# Substitutions in a nanobody against a DUF427 protein

The target is a DUF427 domain-containing protein from Bacteroidota: MMKAIFNNQIIAESDQTISFEGNTYFPKDSIIKKYFKKSEASSVCDEKGVAHYYNVQVINKFRDEAAWCYTETSDYAKEIEGYVAFWKGIRIVKEE

The starting nanobody, numbered sequentially along its chain, is: QVQLVESGGGLVQPGGSLRLSCAASGFTLSRFAMGWFRQDPGKEREFVAALSASGDSTAYADSVKGRFTISRDNAKNTLYLQMNNPKPEDTAVYYCARNIAPMISTSADDANYWGQGTQVTVSS

A model of the two together, with the target as the first chain:
Amino acid sequence: MMKAIFNNQIIAESDQTISFEGNTYFPKDSIIKKYFKKSEASSVCDEKGVAHYYNVQVINKFRDEAAWCYTETSDYAKEIEGYVAFWKGIRIVKEE
Amino acid sequence: QVQLVESGGGLVQPGGSLRLSCAASGFTLSRFAMGWFRQDPGKEREFVAALSASGDSTAYADSVKGRFTISRDNAKNTLYLQMNNPKPEDTAVYYCARNIAPMISTSADDANYWGQGTQVTVSS
Repeated sequence: MMKAIFNNQIIAESDQTISFEGNTYFPKDSIIKKYFKKSEASSVCDEKGVAHYYNVQVINKFRDEAAWCYTETSDYAKEIEGYVAFWKGIRIVKEE
Repeated sequence: QVQLVESGGGLVQPGGSLRLSCAASGFTLSRFAMGWFRQDPGKEREFVAALSASGDSTAYADSVKGRFTISRDNAKNTLYLQMNNPKPEDTAVYYCARNIAPMISTSADDANYWGQGTQVTVSS
């Protein structure tokens, strides 16, 4: 069971995460949507596709572009299409 | 196994030029946003330059804009920092770093793999 934690709140939780390129990717339906708002930010990787970013807010703490999701992927990254990964201090923990 | 190995450092005269290399192994360089940072003894690492995975976006610290250029050679899986017109203030250990996320960042806290560094000394 993997959990993503920001400001002492679980913001995503799943036993169906994917480890890819050193990041833990959560199924999109495992995020707690009220904490996420789409950003206008995106980034391009030719071999993976376009990553779209989310701002994360829990109570009074904000992190701009703290999560990303590849929505249309090449074959190389197909397994993580529609999955959400985190950075910028969002903790990823494994619970047994 | 992800490794980053910097090279090309050394002594350079003010107004000269130097090119740093960062050889990447265990991953394909163009799949990640990459950066150069530098550090004086006893100080935090300072952002120098970043390059997006696509290669279309770059960022530079104000102190190096117009003088330094980040680039890469995908065939050699190598990142570069071209240092033109270096100043004594550019003396530091230079580090290559791989970002956690696919977008560029100017923060050292947003990188999860680092090289061992290469010393650049600009004579005063």

All structures and binding effects here are computed predictions, with nothing measured experimentally.

## S54D

Binder S54, in CDR2, rests against target V44, and their backbones share a hydrogen bond. The aspartate candidate scores about level with the starting design, which remains the running best. D54 still touches V44 but loses the hydrogen bond, apparently at little cost.

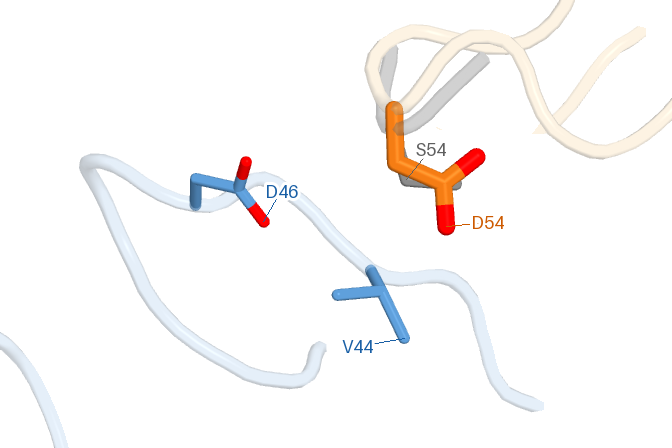
S54D near target V44 and D46, with the old side chain gray, the new one orange and target residues blue. Throughout, dashed lines are the polar contacts of just the one model drawn; the discussion ignores those that don't recur across predictions.

## D110K

In CDR3, binder D110 lies against target W87. With lysine, the modelled interaction gets much weaker. K110 touches both W87 and target K88, so repulsion between the lysines may be responsible.

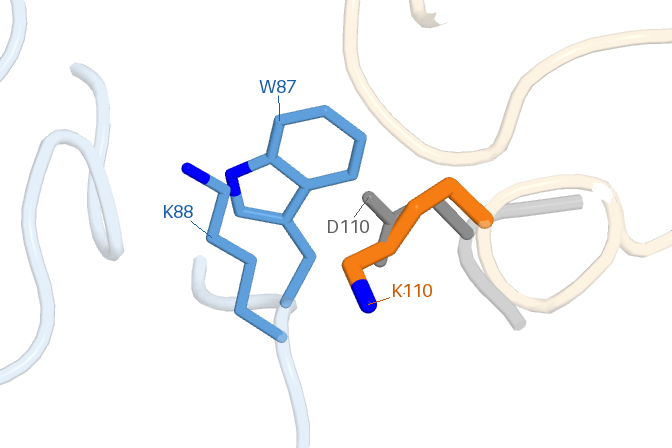
D110K beside target W87 and K88.

## I100H

Binder I100, in CDR3, contacts target W87 while its backbone hydrogen-bonds to target N23. Histidine underperforms in silico. It keeps both contacts and adds a hydrogen bond to N23, which suggests that a polar ring fits here less well than isoleucine's hydrocarbon.

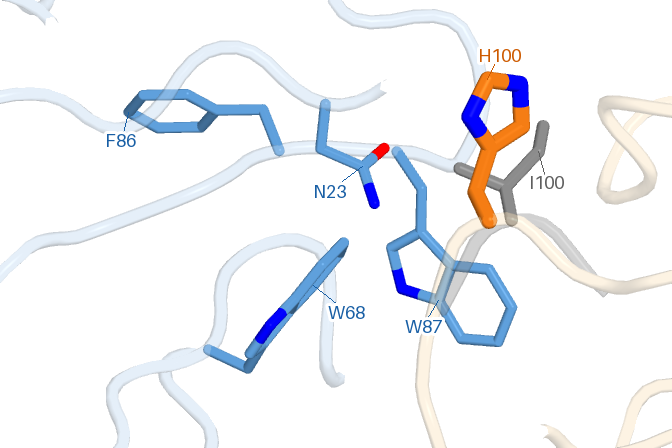
I100H among target N23, W68, F86 and W87.

## R31D

In CDR1, binder R31 touches target C45, forms a salt bridge with E47, and hydrogen-bonds to Y76 and, through its own backbone, K48. Aspartate leaves the score essentially unchanged and is not kept. D31 bonds to the target backbone at D46 and E47, and binder T28 and S30 gain hydrogen bonds. The lost salt bridge and nearby acidic target E21 and E47 may cancel these gains.

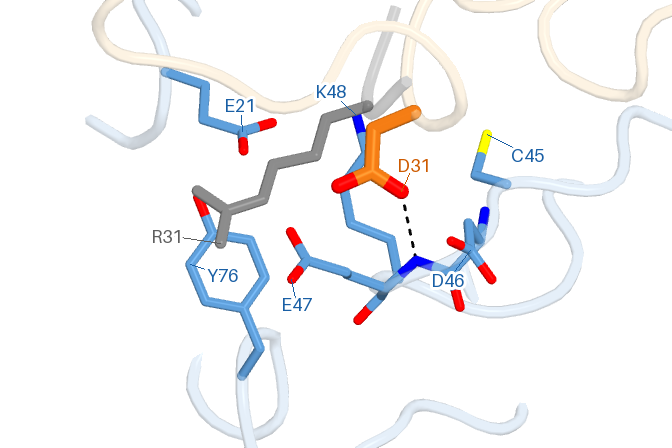
R31D with target E21, C45 through K48, and Y76.

## M103R

Binder M103, in CDR3, lies against target Y53, E65 and W87, with its backbone bonded to Y53. The arginine candidate is inferior by the score. R103 forms a salt bridge with E65, as does binder D110 with target K88, but binder S54 loses contact with target V44. The new charge pairs may not repay a disturbed fit.

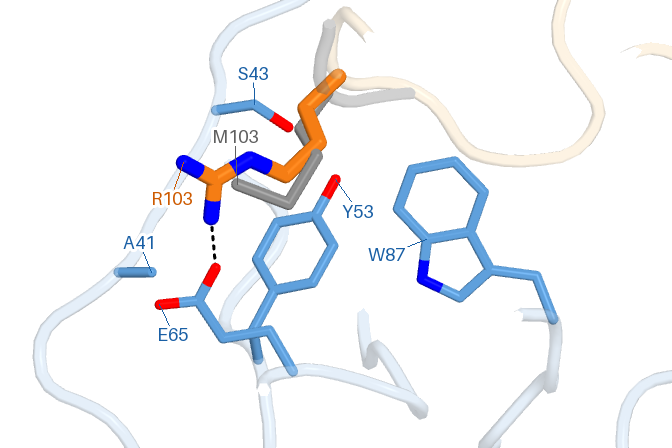
M103R beside target Y53, E65 and W87.

## F32L/I104V

Binder F32 in CDR1 leans on target E21, while I104 in CDR3 only grazes target W87. Together, the substitutions score far below the running best. No reliable bound arrangement emerges, and neither change can be singled out as the cause.

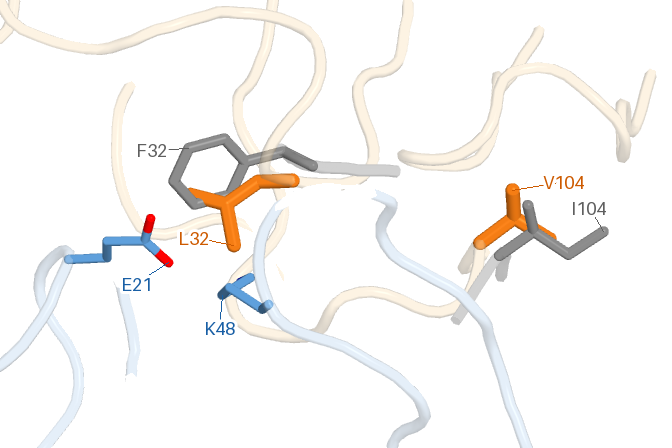
F32L/I104V with target E21 and K48.

## S105I

Binder S105, in CDR3, sits against target W87. Isoleucine makes little difference to the score, so serine stays. I105 still meets W87, while binder P102 trades target Y53 for A51, and binder R31 and S54 lose some packing. Extra hydrophobic bulk seems to offer no net benefit.

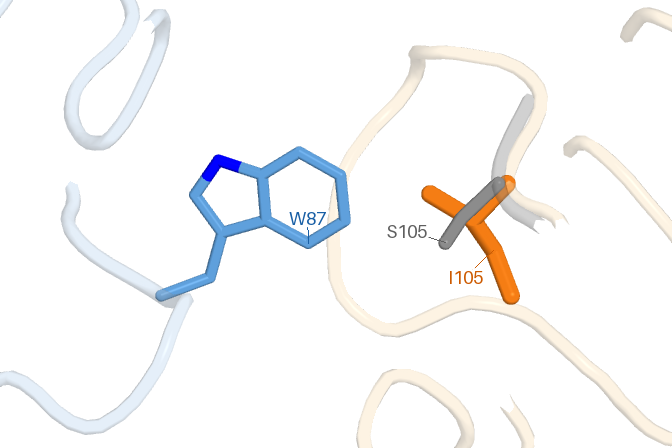
S105I next to target W87.

## P102V/D110T

In CDR3, binder P102 nestles among target Y53, W68 and Y70, and binder D110 meets target W87. This candidate underperforms badly in silico and cannot be placed on the target with confidence. Losing proline's rigidity or aspartate's charge could each contribute.

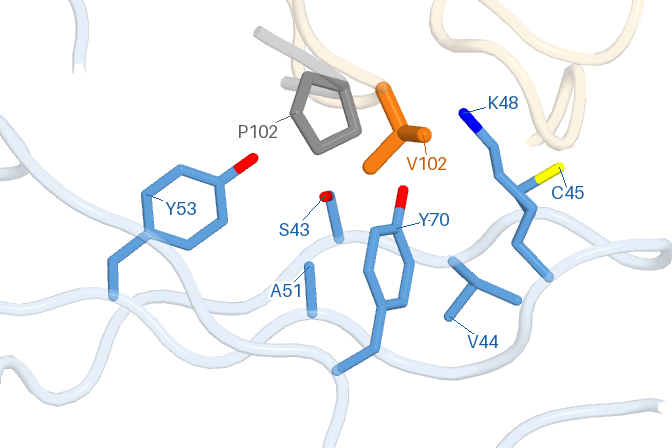
P102V, overlaid on the earlier design's pose, near target S43, Y53 and Y70.

## M103V

Valine replaces binder M103, which reaches target Y53, E65 and W87. The candidate is far inferior by the score. Its placement is uncertain, but a short, branched side chain probably cannot cover the surface that methionine does.

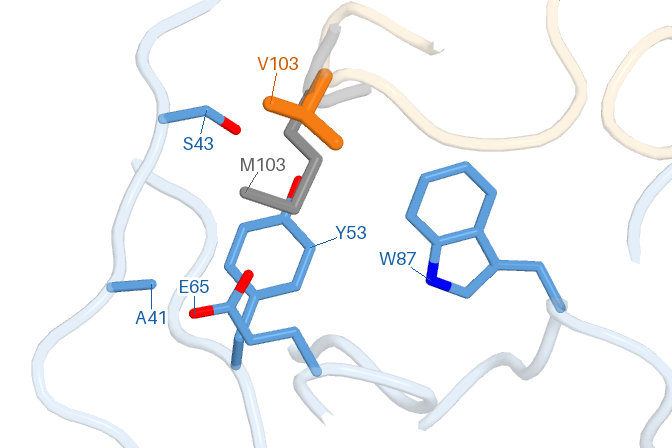
M103V with target Y53, E65 and W87.

## S30K

Binder S30, in CDR1, makes only glancing contact with target C45 and E47. With lysine, the modelled interaction gets stronger, and S30K enters the running best. K30 lies against E47 and forms a salt bridge with it, so its length and positive charge likely suit this acidic loop.

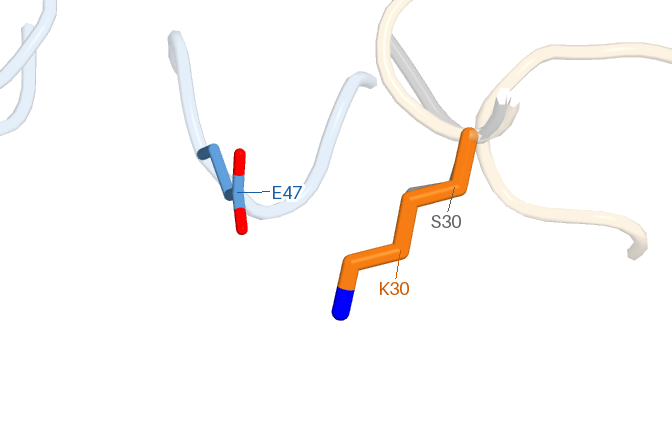
S30K beside target E47.

## I100L

Leucine replaces binder I100, which touches target W87 and bonds through its backbone to target N23. The candidate scores far below the running best. Both contacts persist, so they do not explain the drop. Alongside I100H, this suggests that isoleucine's particular shape matters.

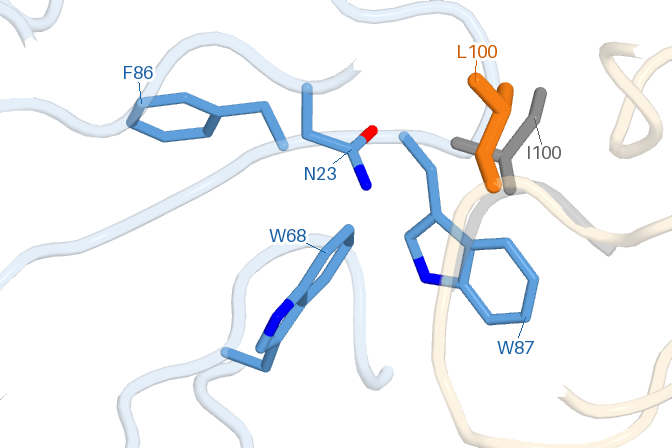
I100L among target N23, W68, F86 and W87.

## F32Y

This substitution adds a hydroxyl to binder F32, whose ring meets target E21. The modelled interaction becomes much weaker. Y32 still touches E21, but binder R98 loses its hydrogen bond to the E21 backbone, and binder K30 loses packing against target E47. Accommodating the hydroxyl may displace these neighbours.

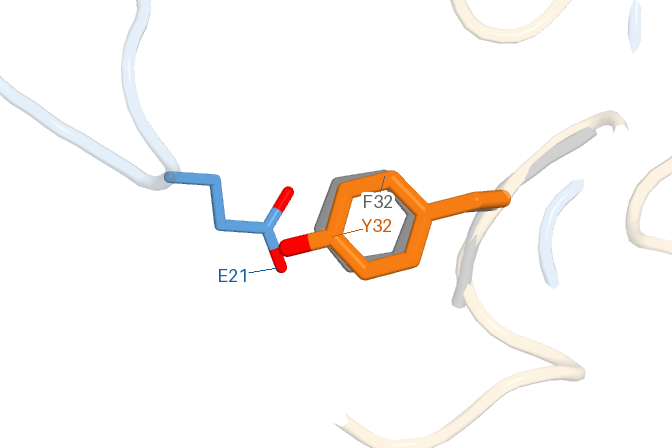
F32Y next to target E21.

## N99K/A101H

In CDR3, binder N99 just brushes target W87, while A101 fits against target W68 and W87. By the score, the double substitution is greatly inferior, and it yields no dependable pose. Histidine may be too large beside the tryptophans, although the lysine could also be responsible.

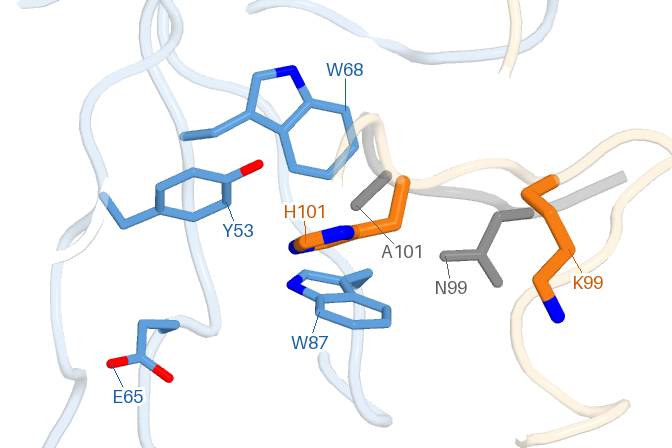
N99K/A101H with target Y53, E65, W68 and W87.

## A53P

Binder A53, in CDR2, touches target C45. Proline outperforms it in silico and joins S30K in the running best. P53 keeps the C45 contact. Elsewhere, binder P102 gains a backbone hydrogen bond to target S43 and binder D110 a salt bridge with target K88, while binder M103 loses its bond to target Y53. A stiffer CDR2 may seat the nanobody more favorably.

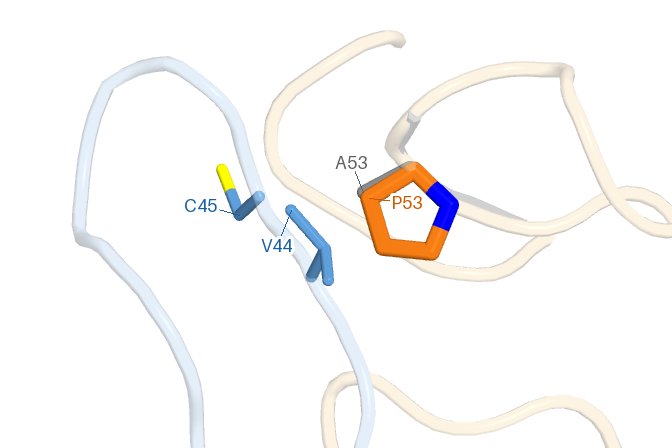
A53P beside target V44 and C45.

## R31E/S105T

Binder R31 pairs with target E47 and contacts C45, K48 and Y76, while binder S105 meets target W87. The candidate is superior by the score, and both substitutions are carried forward.

E31 forms a salt bridge with target K48 and hydrogen-bonds to the backbone of D46, E47 and K48, despite the like charge of D46. Binder K30 now pairs with D46, and T105 stays against W87. The reorganized polar network plausibly helps, but neither substitution is tested alone.

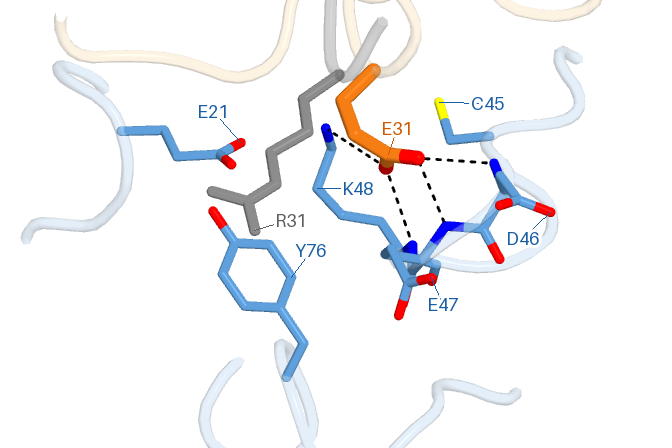
R31E with target E21, C45 through K48, and Y76.

## D110P

Binder D110 now rests against target W87 and K88. Proline scores far below the running best, with no trustworthy bound structure. It removes a negative charge near K88 and restricts the backbone, either of which could unsettle CDR3.

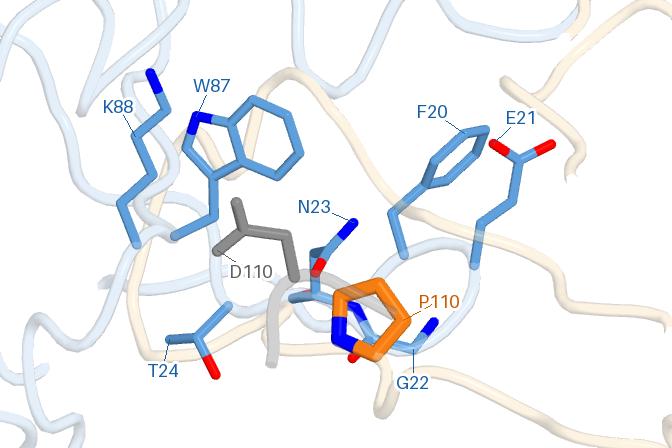
D110P, overlaid on the earlier design's pose, near target N23, W87 and K88.

## K30S/E31R

Binder K30 and E31, which pair with target D46 and K48 respectively, revert to their starting identities. The modelled interaction gets weaker. S30 hydrogen-bonds to target E47 and R31 recovers its original contacts, while binder P102 regains target Y70 but loses packing with S43, C45 and Y53. Since binder P53 and T105 remain, the comparison supports K30 and E31 as a pair.

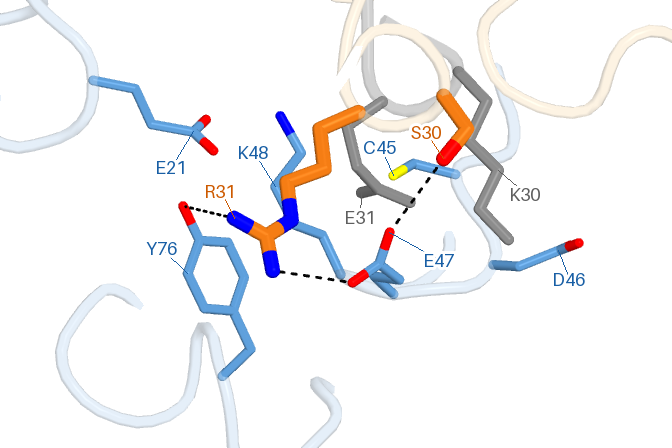
K30S/E31R with target E21, C45 through K48, and Y76.

## S30K/R31E/A53P/S105T

The overall best design scores far above the start and has a confidently predicted interface: QVQLVESGGGLVQPGGSLRLSCAASGFTLKEFAMGWFRQDPGKEREFVAALSPSGDSTAYADSVKGRFTISRDNAKNTLYLQMNNPKPEDTAVYYCARNIAPMITTSADDANYWGQGTQVTVSS

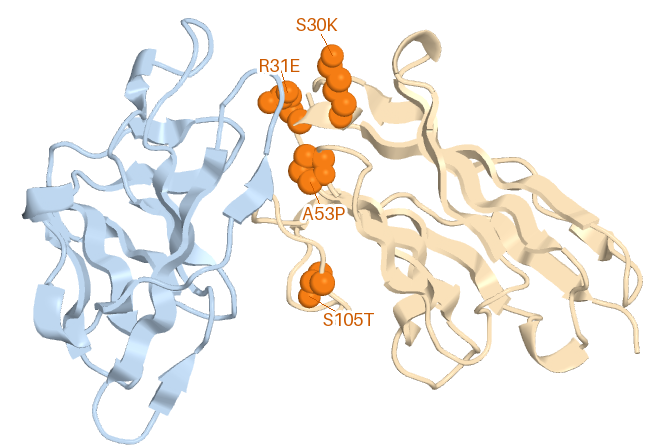
The whole complex, with the target pale blue, the binder pale orange and the S30K/R31E/A53P/S105T side chains as orange spheres.

## What this target wants from a binder

The predictions favor a CDR3 closely fitted to target Y53, W68 and W87. On the binder, that means branched I100, small A101, rigid P102 and long, uncharged M103, although A101 and P102 are changed only alongside other residues. Acidic D110 is preferred near target K88, while binder position 105 appears to tolerate serine, threonine or isoleucine.

Around target C45 through K48, the predictions favor binder lysine 30 with glutamate 31, offering opposite charges to target D46 and K48, and proline 53 against target C45. Binder F32 and R98 hold the contact with target E21.

The computed results argue against adding a hydroxyl to binder F32, replacing I100 even with leucine, shortening M103, or placing positive charge at 103 or 110 or proline at 110. In CDR3, they favor preserving shape over adding hydrogen bonds or salt bridges.